Student: The target is a PTS EIIA type-4 domain-containing protein from Gemmatimonadota: MTHLKGVVVAHAGLAAAMIAAAEQIAGSDSGLVAVSNVDCDRGTLEEKITVAVGDASAIVFIDMPSGSCLVAAMRRLGERQGVRVVTGVNLAMLVEFIFHRDGEPDEVAEHIAAVGARAVAAR

The starting binder is an antibody Fv, numbered sequentially along each chain: VH: QVQLVETGGGLVQPGGSLRLSCEASEIPISSYAMTWVRQAPGKGLEWVSLIYRRGKIQLSDSLKGRFTVSRDNSKNTMNLEMNSLRAGDTAVYYCARGADSSPYLMDVWGQGTTVTVSS VL: AIQLTQSPSSLSASVGDRVTITCQATHDIYNMLNWYQQKPGKAPKLLIYDSTVLQTGVPSRFSGSGFGTTFTFTISSLQPEDIATYFCHQYIGSSRIFGPGTKVEIK

Predicted structure:
């Protein structure tokens, strides 16, 4: 069975830290790969994201709802079949990804976005 | 309003085969994940299969090799092919639609079709 | 493989009573648990998803809670139309398992 790859694209060390936290919570392999924007111009970031995704079916998680990370992802992967981009990543989304990697990218990404949005509340 | 209607149930002998269909109204079935769930008389619910919007299939491990799920977009139907039927397959078979926000939530159900396997 | 249990297996209560049903998973399923109602002779109906979220159109007397391995479904004030069997359902991974159900009756 083909499993989805997850690529987390974020500022500084955030992607690696979020992946480590999600793996600790889930207690398992994640299928998540970190991409940092550190020391990247736009072309370098685009290339790092493209290499991280490879030929896989994938979900690309972006830390902010706009900005350079999103622009870079959308330029290379926005029209790519089998790849979906989800913005505003949080830990709830990554845990859901870890356990639903055997689904279809479109439907899993839509589910994950809904879960992530519901995880955000003022208490 | 959206409705799902199952057909194809009936009486069949052990070792026989049967084909169930689930026809959707007011929605294109290809726009949703679709699920089969069965319920033996007086028993609980048992998940059978999921077909994702783009056609990937997940099937209960205990039914692999005997049951096949498919979708016919031109007829707006999901189908369940059941082979090598056993008494334990006697059940009401429901189809259900995945919700807009998640394929894992069954938010619309048919009324079911009854399969009886007996000699 | 993940298994679900429900307790009690059946109960009788009076109209207006608070009813509580528990679903227990053998493994951590986080909040990946739903609740379905099945009235006699009818198809199931989704009431609650992801442990706590009320489906659109479902009366507010129904609620859910829990995270991890133990989940609770509550009817705050039982009504005659709530006679049904209630099933928990988990969806972690590729597993799609229903609990055995809890039958609720009016005294």
């Amino acid at each position: 069975m083909t499993h989805l790859k997850g690529v987390v694209v974020a500022h500084a060390g955030l992607a690696a830290a979020m992946i480590a936290a999600a793996e600790q919570i889930a207690g398992s392999d994640s299928g998540l790969v970190a991409v940092s924007n550190v020391d990247c111009d736009r072309g370098t970031l685009e290339e790092k994201i493209t290499v991280a995704v490879g030929d896989a079916s994938a979900i690309v998680f972006i830390d902010m709802p706009s900005g350079s990370c999103l622009v870079a992802a959308m330029r290379r992967l926005g029209e790519r079949q089998g790849v979906r981009v989800v913005t505003g990543v949080n830990l709830a989304m990554l845990v859901e990804f870890i356990f639903h990697r055997d689904g279809e990218p479109d439907e899993v990404a839509e589910h994950i976005a809904a879960v992530g949005a519901r995880a955000v509340a003022a208490r | 309003q959206v409705q799902l209607v199952e057909t194809g149930g009936g009486l069949v002998q052990p070792g026989g085969s049967l084909r169930l269909s689930c026809e959707a109204s007011e929605i294109p079935i290809s726009s949703y994940a679709m699920t089969w769930v069965r319920q033996a008389p007086g028993k609980g619910l048992e998940w059978v299969s999921l077909i994702y919007r783009r056609g990937k299939i997940q099937l209960s491990d205990s039914l692999k090799g005997r049951f096949t799920v498919s979708r016919d977009n031109s007829k707006n139907t999901m189908n369940l092919e059941m082979n090598s039927l056993r008494a334990g397959d006697t059940a009401v078979y429901y189809c259900a639609r995945g919700a807009d926000s998640s394929p894992y939530l069954m938010d619309v159900w048919g009324q079911g079709t009854t399969v009886t396997v007996s000699s | 493989a993940i298994q679900l249990t429900q307790s009690p297996s059946s109960l009788s209560a009076s109209v207006g009573d608070r009813v509580t049903i528990t679903c227990q998973a053998t493994h951590d399923i986080y909040n990946m648990l739903n609740w379905y109602q099945q009235k006699p002779g009818k198809a199931p109906k989704l009431l609650i998803y992801d442990s706590t979220v009320l489906q659109t159109g479902v009366p507010s007397r129904f609620s859910g809670s829990g995270f991890g391995t133990t989940f609770t479904f509550t009817i705050s004030s039982l009504q005659p139309e709530d006679i049904a069997t209630y099933f928990c359902h988990q969806y972690i991974g590729s597993s799609r398992i229903f609990g055995p159900g809890t039958k609720v009756e009016i005294k």

How does it sit?

Tutor: Heavy CDR-H2 faces the target's acidic stretch from Asp102 to Glu110, and CDR-H3 meets His100 and His111. The light chain covers target Phe99 and His100 and reaches Arg118. All structures and outcomes here are computed predictions, not measurements.

Student: What do heavy D100R and light G93R do?

Tutor: The variant ranks far worse, with no reliable pose. Heavy Asp100 only grazed target Glu110, while light Gly93 made a backbone hydrogen bond with target Phe99. Arginine may crowd that close approach, but either substitution could be responsible.

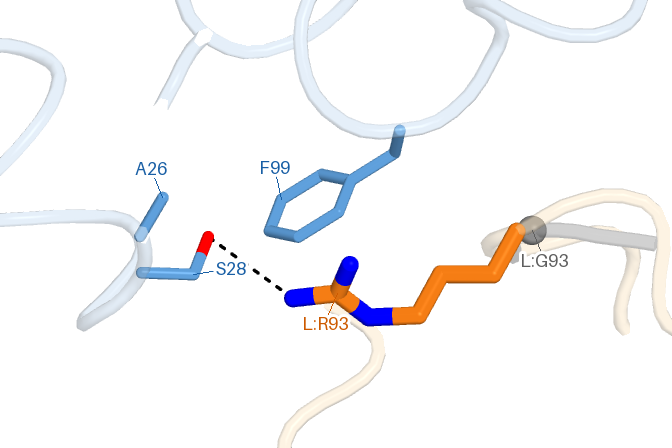
Light G93R near target Ala26, Ser28 and Phe99, with the old side chain gray, the new orange and target residues blue. In every panel, a dashed line is a polar contact in that particular model; some don't hold up in repeat predictions, and the text doesn't count them.

Student: And heavy S101R with light M32Y and S94R?

Tutor: Computed binding goes up, making this the parent. Heavy Arg101 rests against target Glu110. Light Tyr32 keeps methionine's contact with target Phe99 and His100, adding a hydrogen bond to Glu96. Light Arg94 forms a salt bridge with target Asp102, which serine scarcely reached. Any of these could contribute.

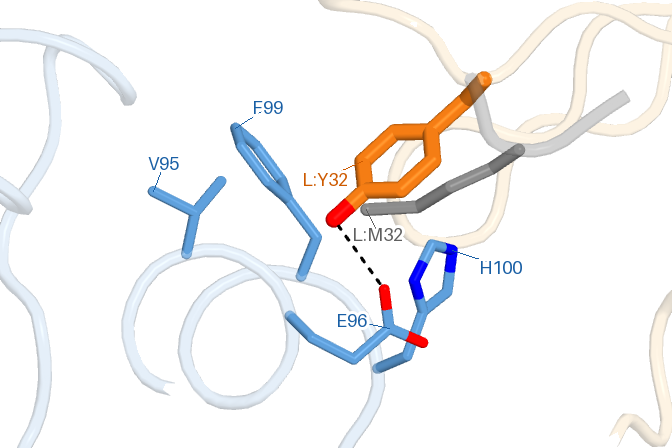
Light M32Y beside target Glu96, Phe99 and His100.

Student: What about light Y30R and G93R?

Tutor: They rank far worse, and the pose becomes uncertain. Light Tyr30 lay against target Ile25 and Val95, and the backbone of light Gly93 bonded to target His100. G93R recurs, which makes it a suspect.

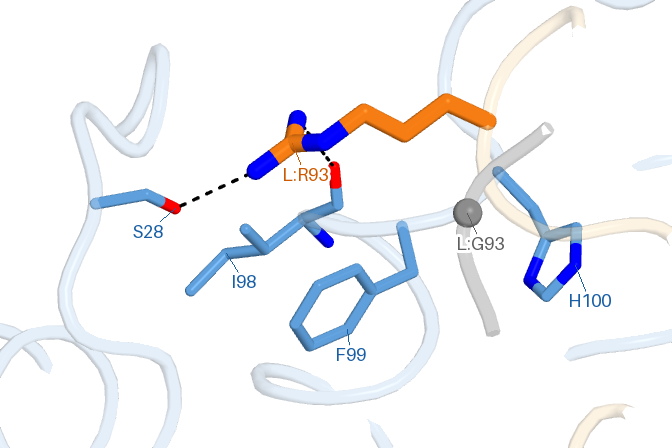
Light G93R near target Ile98, Phe99 and His100.

Student: Heavy Y52R, S102D and P103D?

Tutor: Computed binding drops sharply, without a dependable pose. Heavy Tyr52 covered target Asp102 and Gly103, heavy Ser102 hydrogen-bonded to target Arg118, and heavy Pro103 touched target His111. The new aspartates may suit this acidic neighborhood poorly.

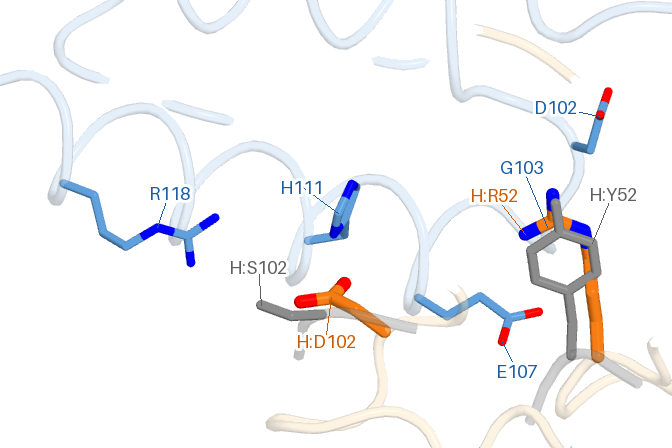
Heavy Y52R and S102D overlaid on the parent's pose, near target Asp102, Gly103 and Arg118.

Student: How do heavy R101P and light I92F fare?

Tutor: Far worse in the ranking, with no settled pose. Heavy Arg101 had leaned on target Glu110, and light Ile92 on target Phe99. Proline could reshape CDR-H3, or phenylalanine could fit badly.

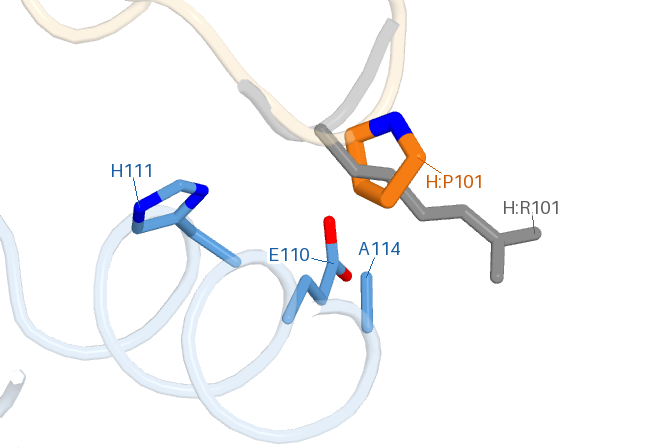
Heavy R101P near target Glu110, His111 and Ala114.

Student: And heavy Q58N with light I92F?

Tutor: This also ranks far worse and lacks a trustworthy pose. Heavy Gln58 had no lasting target contact in the parent, so suspicion falls on replacing light Ile92 beside target Phe99.

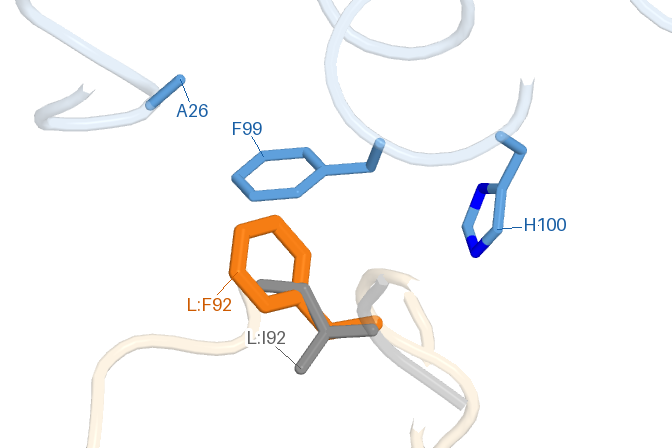
Light I92F overlaid on the parent's pose, near target Phe99 and His100.

Student: Heavy R101P with light V53I?

Tutor: The pair ranks better and becomes the parent. Heavy Pro101 nestles against target Glu110, His111 and Ala114, and light Ile53 reaches target Arg118, which valine did not reliably touch. Both plausibly improve the fit. Proline is evidently tolerated, further implicating I92F earlier.

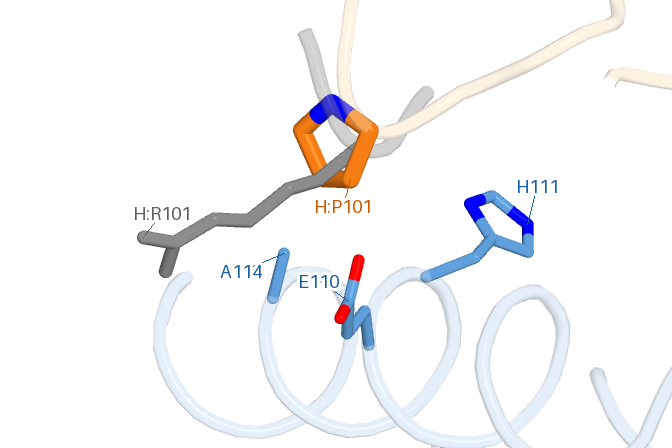
Heavy R101P against target Glu110, His111 and Ala114.

Student: What happens with heavy Y52N and P101A?

Tutor: Computed binding goes down steeply, and no clear pose emerges. Both side chains shrink, perhaps giving up the tyrosine's cover of target Asp102 and Gly103 and the proline's fit against the target helix.

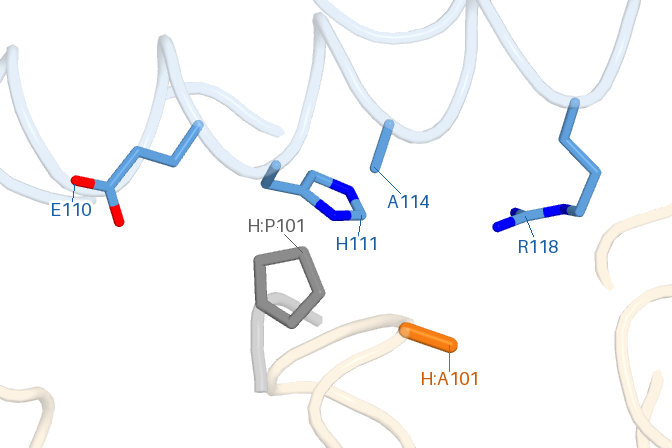
Heavy P101A overlaid on the parent's pose, near target Glu110, His111 and Ala114.

Student: Heavy Y52L with light Y30R and Y91F?

Tutor: That ranks far worse, leaving the pose unresolved. The tyrosines contacted separate target patches: heavy 52 at Asp102 and Gly103, light 30 at Ile25 and Val95, and light 91 at His100. Their effects cannot be separated.

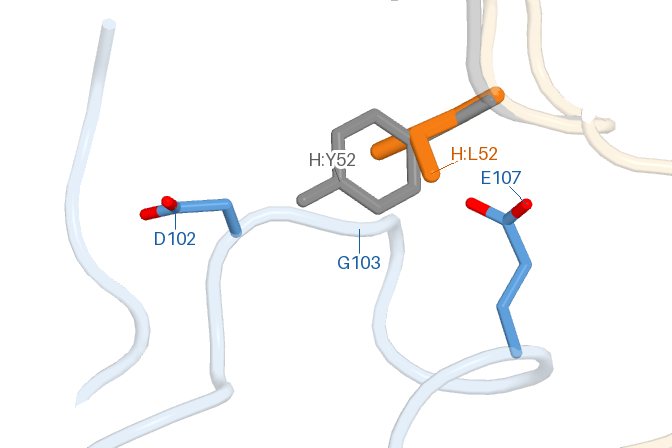
Heavy Y52L overlaid on the parent's pose, near target Asp102, Gly103 and Glu107.

Student: How about heavy D100R with light Y30R?

Tutor: Computed binding goes up, and both are carried forward. Heavy Asp100 sat near the like-charged target Glu110; arginine makes a salt bridge there, plausibly relieving repulsion. Light Arg30 trades target Ile25 and Val95 for Phe99. Each previously accompanied G93R, which now looks the likelier problem, although the parents differ.

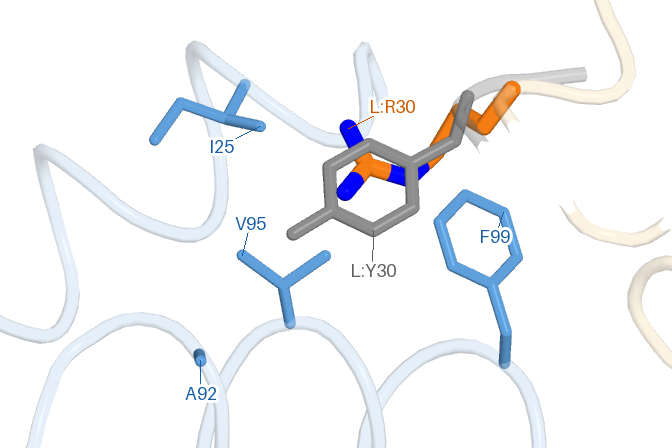
Light Y30R near target Ile25, Val95 and Phe99.

Student: Heavy Y52V and light Y32W?

Tutor: They rank far worse. Light Trp32 preserves the tyrosine's contacts, but heavy Val52 loses target Asp102 and Gly103 while meeting Glu104, and heavy Arg54 lets go of target Glu104 and Glu107. That suggests CDR-H2 sits less well without its ring.

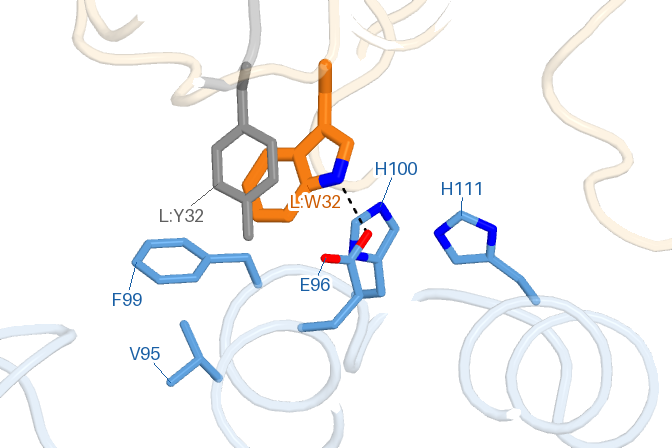
Light Y32W beside target Glu96, Phe99 and His100.

Student: What of heavy R100S and Y104G with light I53V?

Tutor: Computed binding falls a long way, with no convincing pose. The substitutions remove the arginine paired with target Glu110 and the ring against target His100 and His111, and shorten the side chain at target Arg118. The losses may add up.

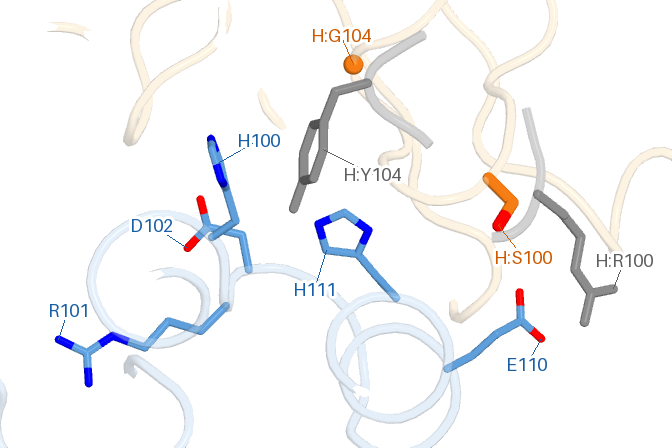
Heavy Y104G and R100S overlaid on the parent's pose, near target His100, Glu110 and His111.

Student: Heavy S102F and light Y91D?

Tutor: The ranking is far worse. Heavy Phe102 lies against target His111 and Ala114, where serine only brushed His111. Light Asp91 keeps the backbone hydrogen bond to target His100 but loses the ring's packing, which may outweigh that gain.

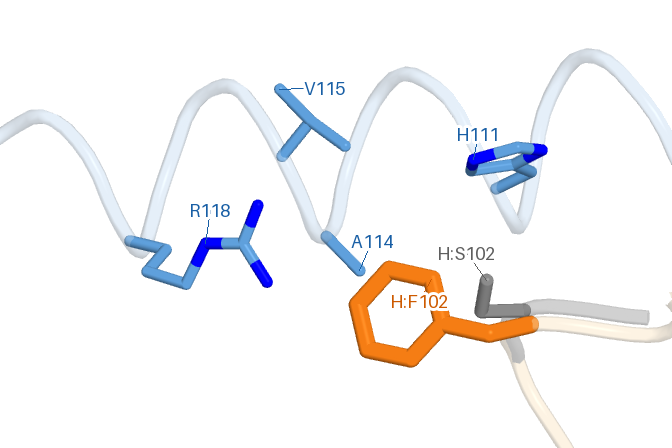
Heavy S102F beside target His111 and Ala114.

Student: And light Y32E with R94G?

Tutor: Computed binding goes down. Light Glu32 hydrogen-bonds to target His100, but abandons Phe99 and puts negative charge beside Glu96. Light Gly94 retains only a backbone hydrogen bond to target Asp102 in place of the salt bridge. Both changes seem to weaken the charge match.

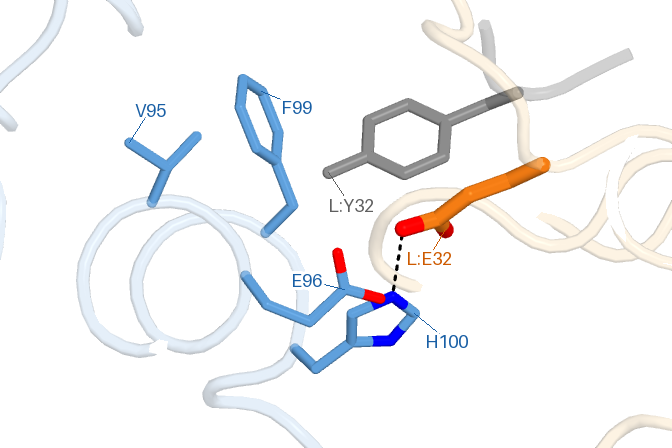
Light Y32E near target Glu96, Phe99 and His100.

Student: Heavy Y52L and Y104K with light D50Q?

Tutor: This variant ranks far worse. Heavy Leu52 keeps only target Glu107. Heavy Lys104 pairs with target Asp102 but leaves His100 and His111, and light Gln50 forfeits the salt bridge to target Arg118. The new charge pair apparently cannot compensate.

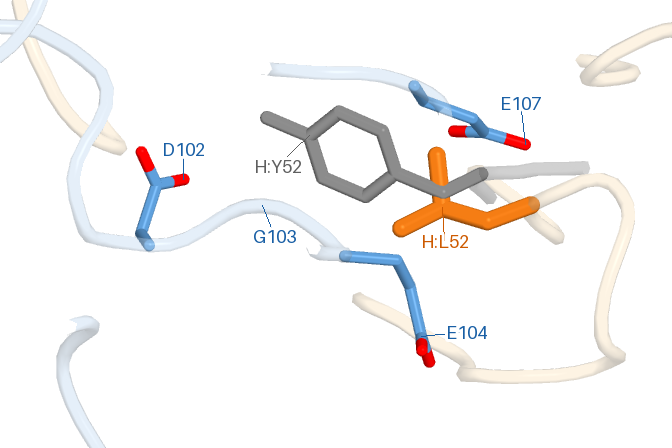
Heavy Y52L near target Asp102, Gly103 and Glu107.

Student: What do light Y32Q and G93N do?

Tutor: Computed binding goes far down. Light Gln32 hydrogen-bonds to target Glu96 and His100 but no longer packs against Glu96 or Phe99. Light Asn93 gains packing and a backbone bond with target Phe99. Losing the ring may be costly, though the contacts alone do not explain so large a drop.

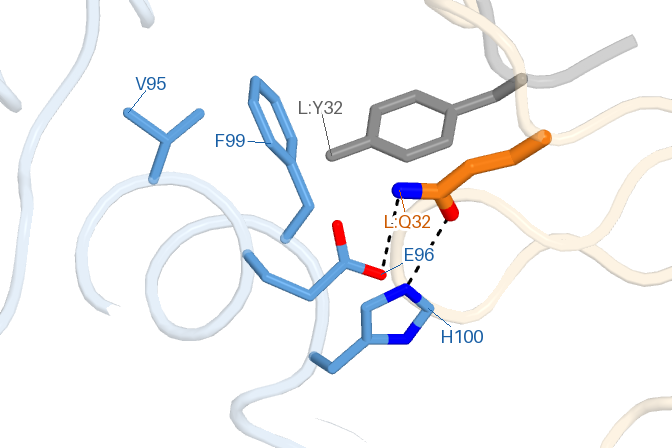
Light Y32Q beside target Glu96, Phe99 and His100.

Student: Heavy K56E and light I92Y?

Tutor: The ranking is about level, so the parent stays. Heavy Lys56 lay along target Gly103 and Glu104. Glutamate also reaches target Met1 and hydrogen-bonds to Thr2, perhaps offsetting repulsion from Glu104. Light Tyr92 touches target Phe99 as isoleucine did, so ring size alone cannot explain the I92F results.

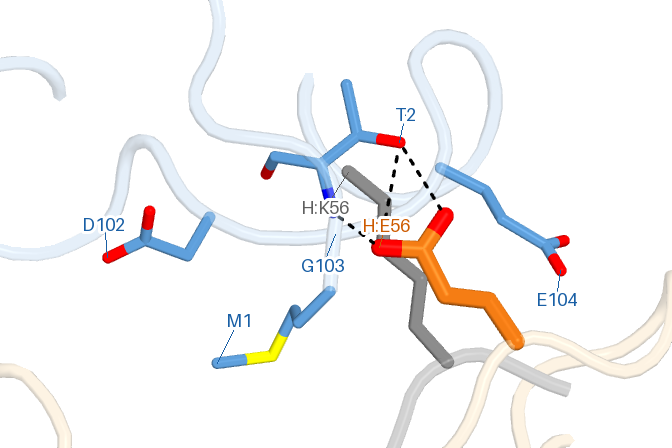
Heavy K56E near target Met1, Thr2, Gly103 and Glu104.

Student: Which design is best overall?

Tutor: The one carrying heavy D100R and S101P with light Y30R, M32Y, V53I and S94R. It ranks far better than the start, with a confidently predicted interface: VH: QVQLVETGGGLVQPGGSLRLSCEASEIPISSYAMTWVRQAPGKGLEWVSLIYRRGKIQLSDSLKGRFTVSRDNSKNTMNLEMNSLRAGDTAVYYCARGARPSPYLMDVWGQGTTVTVSS VL: AIQLTQSPSSLSASVGDRVTITCQATHDIRNYLNWYQQKPGKAPKLLIYDSTILQTGVPSRFSGSGFGTTFTFTISSLQPEDIATYFCHQYIGRSRIFGPGTKVEIK

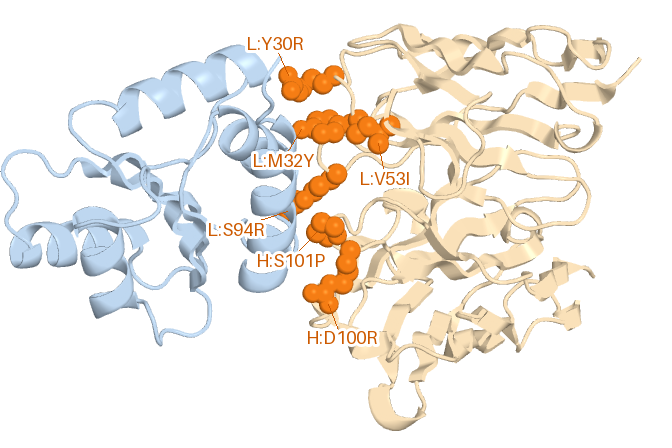
The final complex, with the target pale blue, the binder pale orange and side chains differing from the start as orange spheres.

Student: So what does this target want?

Tutor: The predictions favor positive charge facing its acidic residues: heavy Arg53 and Arg54 around Asp106 and Glu107, heavy Arg100 at Glu110, and light Arg94 at Asp102. Target Arg118 suits the opposite charge, light Asp50, with light Ile53 alongside.

They also favor close packing: heavy Tyr52 over target Gly103, heavy Pro101 against the helix, and light Tyr32, light Tyr91 and heavy Tyr104 around target His100, with light Ile92 on Phe99.

They disfavor replacing those tyrosines, enlarging light Gly93, putting phenylalanine at light 92, and placing an acid beside target Glu96 or Glu110. Since substitutions always came in groups, each single-position preference remains an inference.